Side-Chain Chemistry at the Interface of a Minibinder and a DUF3304 Protein

A protein surface that mixes short polar side chains, glycines, exposed hydrophobic groups and charges of both signs asks several things of a binder at once. Nonpolar atoms must be covered, buried polar atoms need partners, and charges must be placed among compatible neighbours. The site considered here is such a surface, formed by the strands and loops of a DUF3304 domain-containing protein from Pseudomonadota bacterium.

The target sequence is: MIKKTLTLLWFVFLSGCSAIGFDKGLNYEKTPKYKFEYSQSASGYLGITNQENGNRISIAFSQNSCGSYGLIGPLVFPIIPIWKNDECKDIVLGVSQANKVQIIYHNKIYEPSKVVRGGGYFFPLEIKSITDTAILVVEKKDGEKFKIPFRYQHTFSFDLWPGR

The starting design, a helical minibinder of 84 residues, is: GEEELRRKVARVARRLARAYRANPAAGSNAAIRSYARSLRRAYYEHADEDMEVSPEELDRFIASLVGRYLGPEVARRLRRLRRQ

Co-folded model of the target and the binder:
């Protein structure tokens, strides 16, 4: 009995080769007006549904996550950088078919400093400086405005089987 | 032009692939996501203002780079992740 229990614990322990990640970057804040869904894809689109009318946008937002750190393996290794991107400093958003994209932070309205046709929007704001709630304003071509609260956060991720 | 942009991003993809393979968490969803996110950011950062960027074409290009530098198994996993 004791041997079987220890054996089962050993298998569970060894089979738990997992990565727990901490993404450091911008993420939304929950609000009742919107339902938020990140795509599980590595591209990381943020889906936002206005719950009052069902209208939806999709924003390439996750490229504002500048580092991932994690514990790896069953024997609690030191926290190891999974990824670090030294070029990840200023805010970059991907939004297609928007009339206007702005960020409101500390009562100031920020306009994009560079716009790539087809929907790349750059802002002269450092990702790490957004320590309070900022508002992303996206006006769609149909006139609807989305106002998404966001800030710099640490976000957990978990993967039971690396390579699955 | 666009071909020059794609070459610049491909060089970034090759450089970052070395870091990915050296990482003990290579193959995890977090590592794959981080690689793809860095390529998307690099694409936007190197793009000129007069270039047109289709999100769908960019995603296909990123997937092709993942296949080329991280391998076809990782690219297939990326496609599965995108469907969720």
């Amino acid at each position: 009995m004791i041997k079987k229990t220890l054996t089962l614990l050993w298998f569970v322990f060894l089979s738990g080769c997992s990565a727990i990640g901490f993404d450091k970057g911008l993420n939304y804040e929950k609000t009742p007006k919107y339902k938020f869904e990140y795509s599980q894809s590595a591209s990381g689109y943020l889906g936002i549904t206005n719950q009052e009318n069902g209208n939806r946008i999709s924003i390439a937002f996750s490229q504002n996550s500048c580092g991932s750190y994690g514990l790896i393996g069953p024997l609690v290794f030191p926290i190891i950088p999974i990824w670090k991107n030294d070029e990840c400093k200023d805010i970059v958003l991907g939004v297609s078919q928007a009339n206007k994209v702005q960020i409101i932070y500390h009562n100031k309205i920020y306009e994009p400093s560079k716009v790539v046709r087809g929907g790349g929007y750059f802002f002269p704001l450092e990702i790490k400086s957004i320590t309070d709630t900022a508002i992303l304003v996206v006006e769609k071509k149909d006139g609807e405005k989305f106002k998404i609260p966001f800030r710099y956060q640490h976000t957990f991720s978990f993967d039971l089987w690396p390579g699955r | 032009g666009e071909e020059e942009l794609r070459r610049k991003v491909a060089r970034v993809a090759r450089r970052l692939a070395r870091a990915y393979r050296a990482n003990p968490a290579a193959g995890s969803n977090a590592a794959i996501r981080s690689y793809a996110r860095s390529l998307r950011r690099a694409y936007y950062e190197h793009a000129d203002e007069d270039m047109e960027v289709s999100p769908e074409e960019l995603d296909r290009f990123i997937a092709s780079l993942v296949g080329r530098y991280l391998g076809p198994e990782v690219a297939r996993r990326l496609r599965r992740l995108r469907r969720q």

All structures and all shifts in binding described here are computed, and none has been checked by measurement. Each trial alters the parent sequence, meaning the best design up to that point, and is judged against it.

Trial 1 makes the change P55F in the binder's third helix, and the variant is predicted to perform better against the target than the parent sequence. The proline touches only target Y45. Phenylalanine keeps that contact, adds a backbone hydrogen bond to it, and extends over target S58, I59, A60, G94, V95 and S96. These mostly small strand residues plausibly leave room for a broad ring to lie close against the sheet. P55F is carried forward.

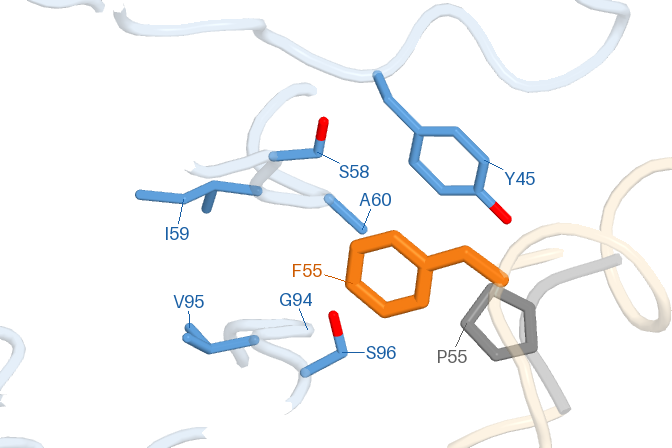
P55F beside target Y45, S58, I59, A60, G94, V95 and S96, with the old side chain in gray, the new one in orange and target residues in blue. Here and below, any dashes link polar atoms that lie close in one sampled model; the text goes by what most predictions agree on, which may be fewer bonds.

Trial 2 combines A19R/M51E/R83A, and binding is expected to improve. In the first helix, position 19 goes from having no stable contact to placing an arginine near the like charge of target K84. Loop position 51 remains at the fringe of target R117 and G118. At position 83, alanine retains contact with target Y38 but gives up the arginine's salt bridge to D23, its hydrogen bond to the L26 backbone and its contact with S62. Elsewhere, binder E2 pairs with target R117 while binder E52 ceases to, and binder Y44 reaches target V116 and G118. The contacts at the changed positions do not explain the gain, and no single change can be credited. All three are kept.

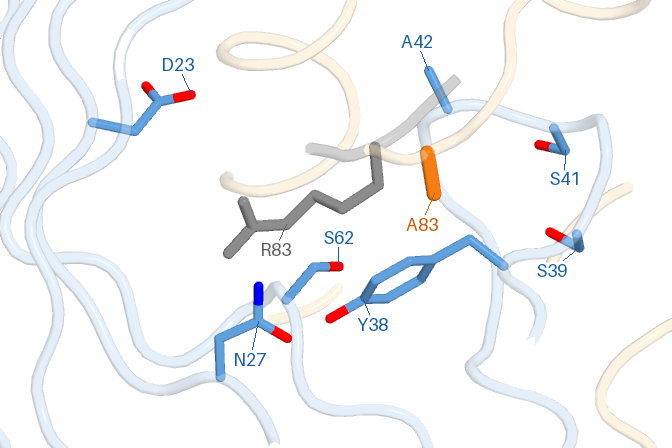
R83A, with target D23, Y38, S39 and S62 among the residues drawn.

Trial 3 introduces Y44N in the second helix, and the variant probably binds far worse. The tyrosine covers target V92, G94, V116, G118, G120 and F122, a patch of hydrophobic side chains and glycines. Asparagine forms a hydrogen bond to target Q63 but holds only V116 and F122 of that patch. A new polar bond appears to be poor compensation for the surface a ring can bury, and the parent sequence stands.

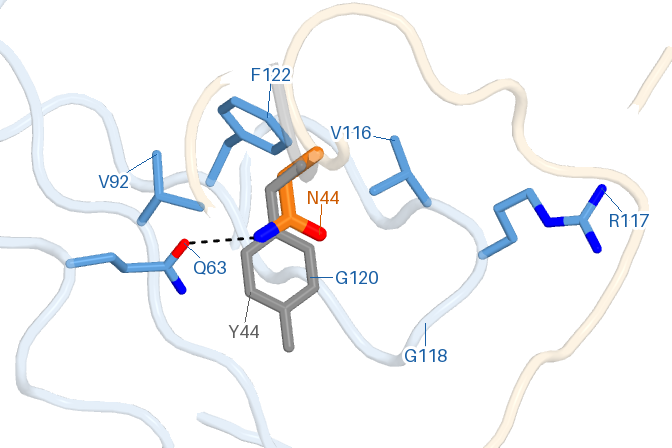
Y44N among target Q63, V92, V116, G118, G120 and F122.

Trial 4 tests S28A, which registers as probably having no effect on affinity. This loop serine only grazes target D159, and alanine is similarly peripheral to target D159 and A19. The hydroxyl seems to contribute little. The change is not adopted.

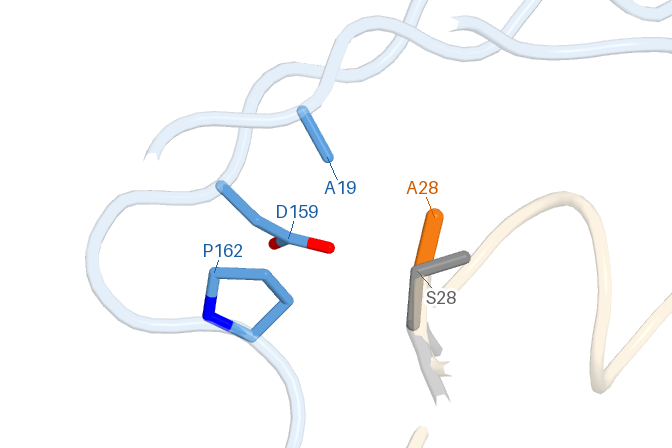
S28A near target A19, D159 and P162.

Trial 5, V53Y, amounts to a neutral change in the prediction. Valine and tyrosine both rest against target R117 from the loop preceding the third helix, and the larger ring finds no further partner. Aromatic bulk evidently offers little without additional surface to cover, so valine stays.

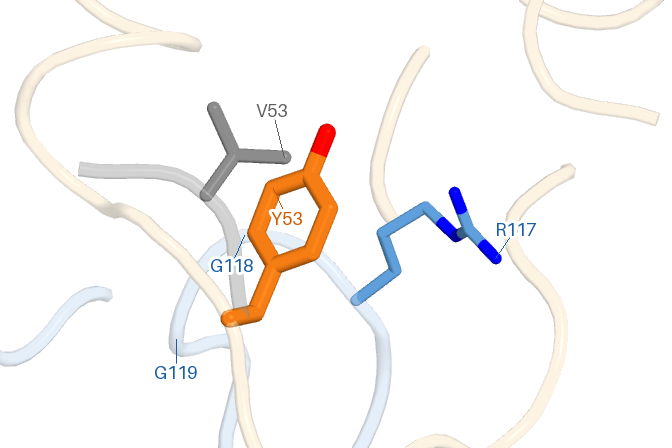
V53Y beside target R117, G118 and G119.

Trial 6 makes A25G, and the variant is predicted to perform on par with the parent sequence. Either residue in this loop makes only glancing contact with target I72 and I82. Binder N29 and A30 lose their backbone hydrogen bonds to target D159 without apparent cost, which suggests that these bonds are not decisive. Alanine is retained.

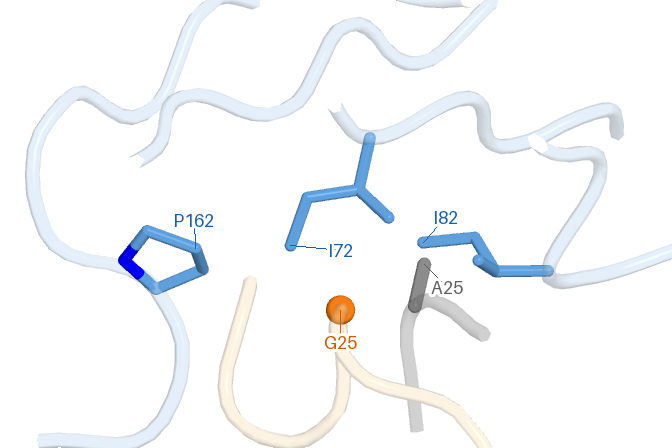
A25G near target I72, I82 and P162.

Trial 7 introduces Y44E, for which greatly diminished binding is expected. The variant cannot be placed on the target with confidence, so its contacts cannot be described. A likely reason is that glutamate removes the ring from the target's valine, glycine and phenylalanine patch and offers instead a charge that is costly to bury. The change is discarded.

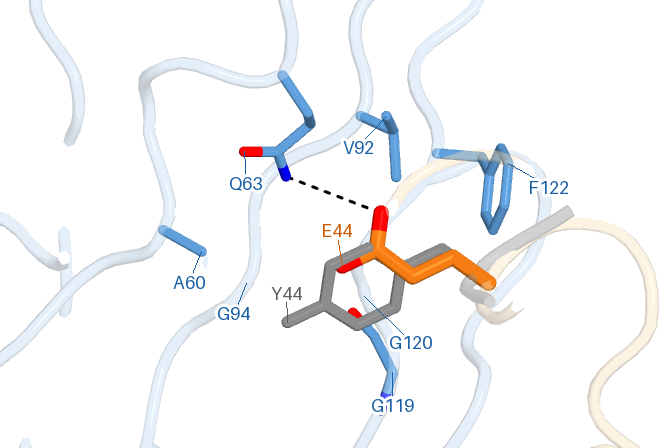
Y44E, drawn with target Q63, V92, G94, G120 and F122.

Trial 8 combines E2W/R41T/E52H, and this variant probably binds much less well. Tryptophan at position 2, in the first helix, loses the salt bridge to target R117 and finds no lasting contact. In the second helix, R41 lies along target Q63 and K89 and hydrogen-bonds to the D90 backbone. Threonine relieves the like-charge pairing with K89 but scarcely reaches the target. Loop residue 52 exchanges contact with target S96 and a hydrogen bond to the Q97 backbone for a slight touch on R117. Binder Y44 also loses target V116 and G118. The cost cannot be divided among the changes, and none is kept.

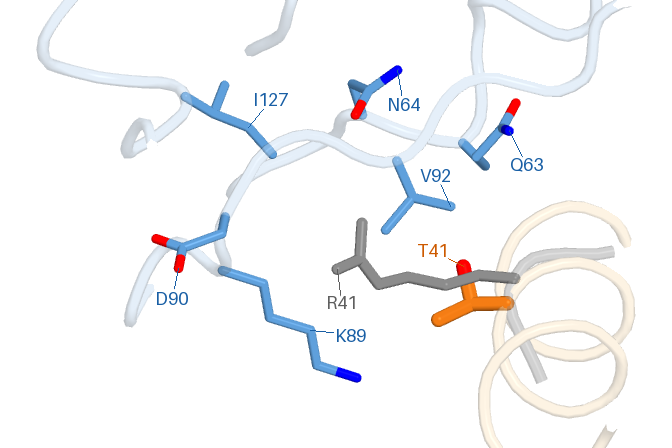
R41T beside target Q63, K89, D90 and V92.

Trial 9 tests Y44H, which points to a probable loss of affinity. Histidine keeps target V92 and G120 and forms hydrogen bonds to Q63 and the G118 backbone, but it no longer covers G94, V116 or F122. The setback is milder than with asparagine or glutamate, consistent with a small, polar ring doing part of the tyrosine's work. Tyrosine remains.

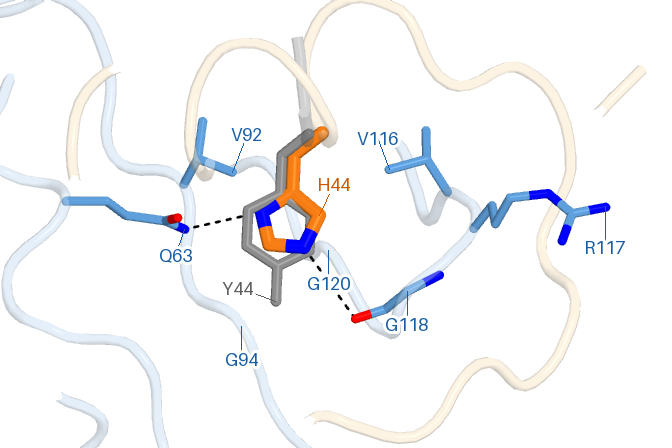
Y44H among target Q63, V92, G94, V116, G118 and G120.

Trial 10, L5R, is a setback in the prediction. This leucine of the first helix only brushes target R117, and arginine makes no persistent contact. The larger differences lie elsewhere: binder E2 loses its salt bridge to R117, and binder Y44 loses target V116 and G118, although binder D50 gains a backbone hydrogen bond to R117. A positive charge near R117 may unsettle the arrangement around that target loop. The parent sequence is unchanged.

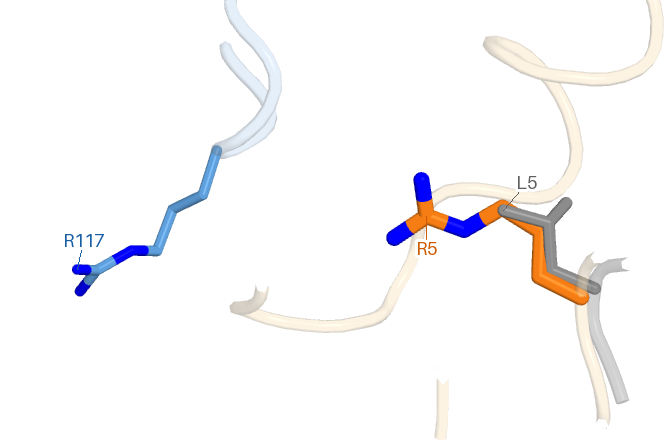
L5R and target R117.

Trial 11 combines E49V/F55L/R82E, and the variant is predicted to perform worse than the parent sequence. Loop position 49 is marginal to target V115 and V116 with either side chain. Leucine at 55 keeps target Y45 and G94, with a backbone hydrogen bond to the former, but loses S58, I59 and V95. Reversing the charge at 82, near the binder's C-terminus, replaces a salt bridge to target E37 with a simple contact to S41. Both the reduced coverage and the broken ion pair could contribute, and the set is dropped.

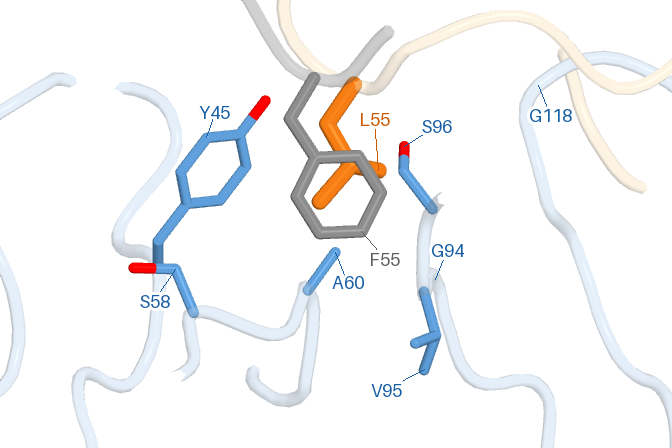
F55L beside target Y45, S58, A60, G94, V95 and S96.

Trial 12 makes L58P in the third helix, and improved binding is expected. Leucine has no consistent contact, whereas proline sits against target G118. New hydrogen bonds also appear between binder Y43 and target R117, between the backbones of binder V53 and target G119, and between the binder F55 backbone and target S96, while binder R40 loses one to the target S43 backbone. Proline often disrupts helices but is tolerated near their start, and here it may hold the chain in a shape that suits the glycine-rich target loop. L58P joins the parent sequence.

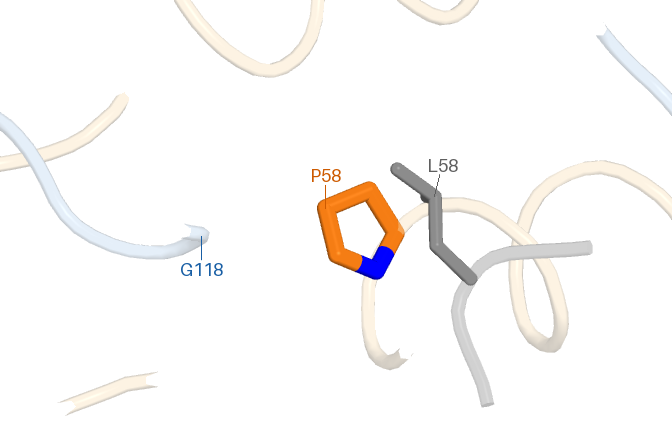
L58P and target G118.

Trial 13 combines Y44W/V53T/R80N, and the variant probably binds far worse. Tryptophan keeps target V92, G94 and G120 and adds G119, but loses V116, F122 and the tyrosine's contact and hydrogen bond with G118. Threonine at 53 withdraws from target R117 and G118 and loses the backbone bond to G119. In the fourth helix, position 80 loses its backbone bond to target Q40. The indole may fit the patch less well than tyrosine, though the accompanying changes prevent a firm conclusion. None is adopted.

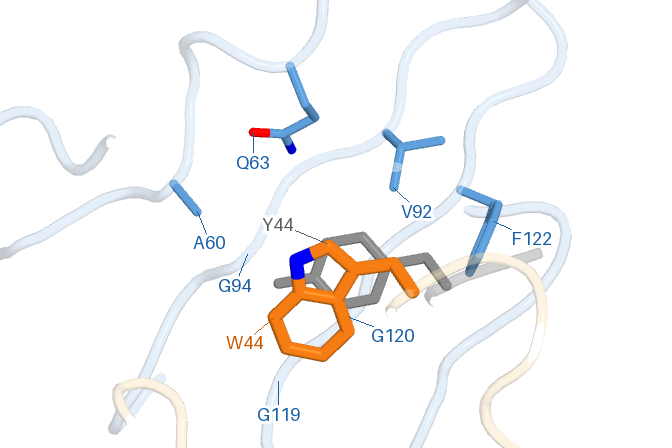
Y44W among target Q63, V92, G94, G119, G120 and F122.

Trial 14 tests R40Y/P58A/A83L, which signals a probable large loss of affinity. In the second helix, tyrosine at 40 still meets target S43 and Q63 but lacks the arginine's hydrogen bond to S43 and its contact with A60. Alanine at 58 leaves target G118. Leucine at 83 shifts to target Q40, abandoning Y38, G44 and a backbone pairing with S39. Binder E2 also loses target R117. Several parts of the interface loosen together, so no one change can be blamed, and the parent sequence stands.

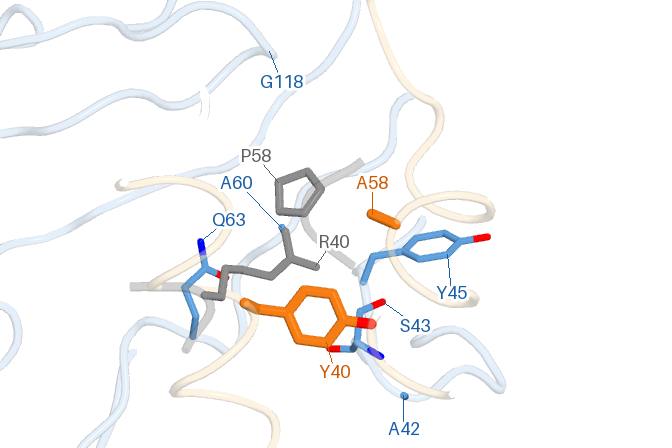
R40Y and P58A, with target A42, S43, Y45, A60, Q63 and G118.

Trial 15, E45A, is computed to be a neutral change. This glutamate of the second helix lies against target F122 but also near the like charge of target E87. Alanine removes the repulsion along with most of the contact, and the two effects may cancel. Glutamate is retained.

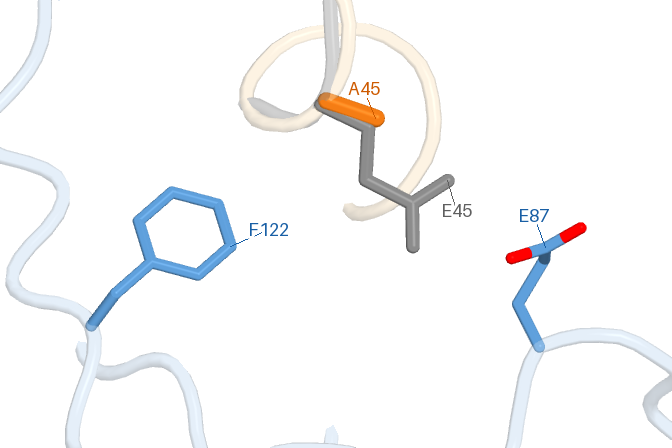
E45A near target E87 and F122.

The best design overall is that of trial 12, which carries A19R/M51E/P55F/L58P/R83A. It is predicted to bind far better than the starting design, and its interface is modelled with confidence.

Its sequence is: GEEELRRKVARVARRLARRYRANPAAGSNAAIRSYARSLRRAYYEHADEDEEVSFEEPDRFIASLVGRYLGPEVARRLRRLRAQ

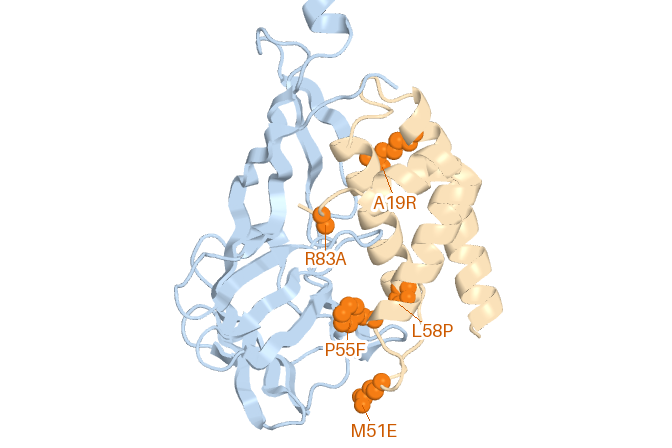
The final complex, with the target in pale blue, the binder in pale orange and side chains that differ from the start as orange spheres.

The predictions favor a binder that lays two aromatic rings on the target's glycine-containing strands: tyrosine at 44 over target V92, V116, G118, G120 and F122, and phenylalanine at 55 over target Y45, S58, I59, G94 and V95. They also favor proline at 58 against target G118. With less certainty, since these positions vary only in combination, they support glutamate at 2 for target R117, arginines at 40, 41 and 82 for target S43, the D90 backbone and E37, and alanine at 83 beside target Y38. The binder's first two helices also cover target W83, although no trial isolates that contribution. Positions 25, 28, 45 and 53 tolerate the single changes tried, without benefit. What the predictions argue against is a smaller polar or acidic residue at 44, arginine at 5 near target R117, and the exchange of broad nonpolar contact for an isolated hydrogen bond.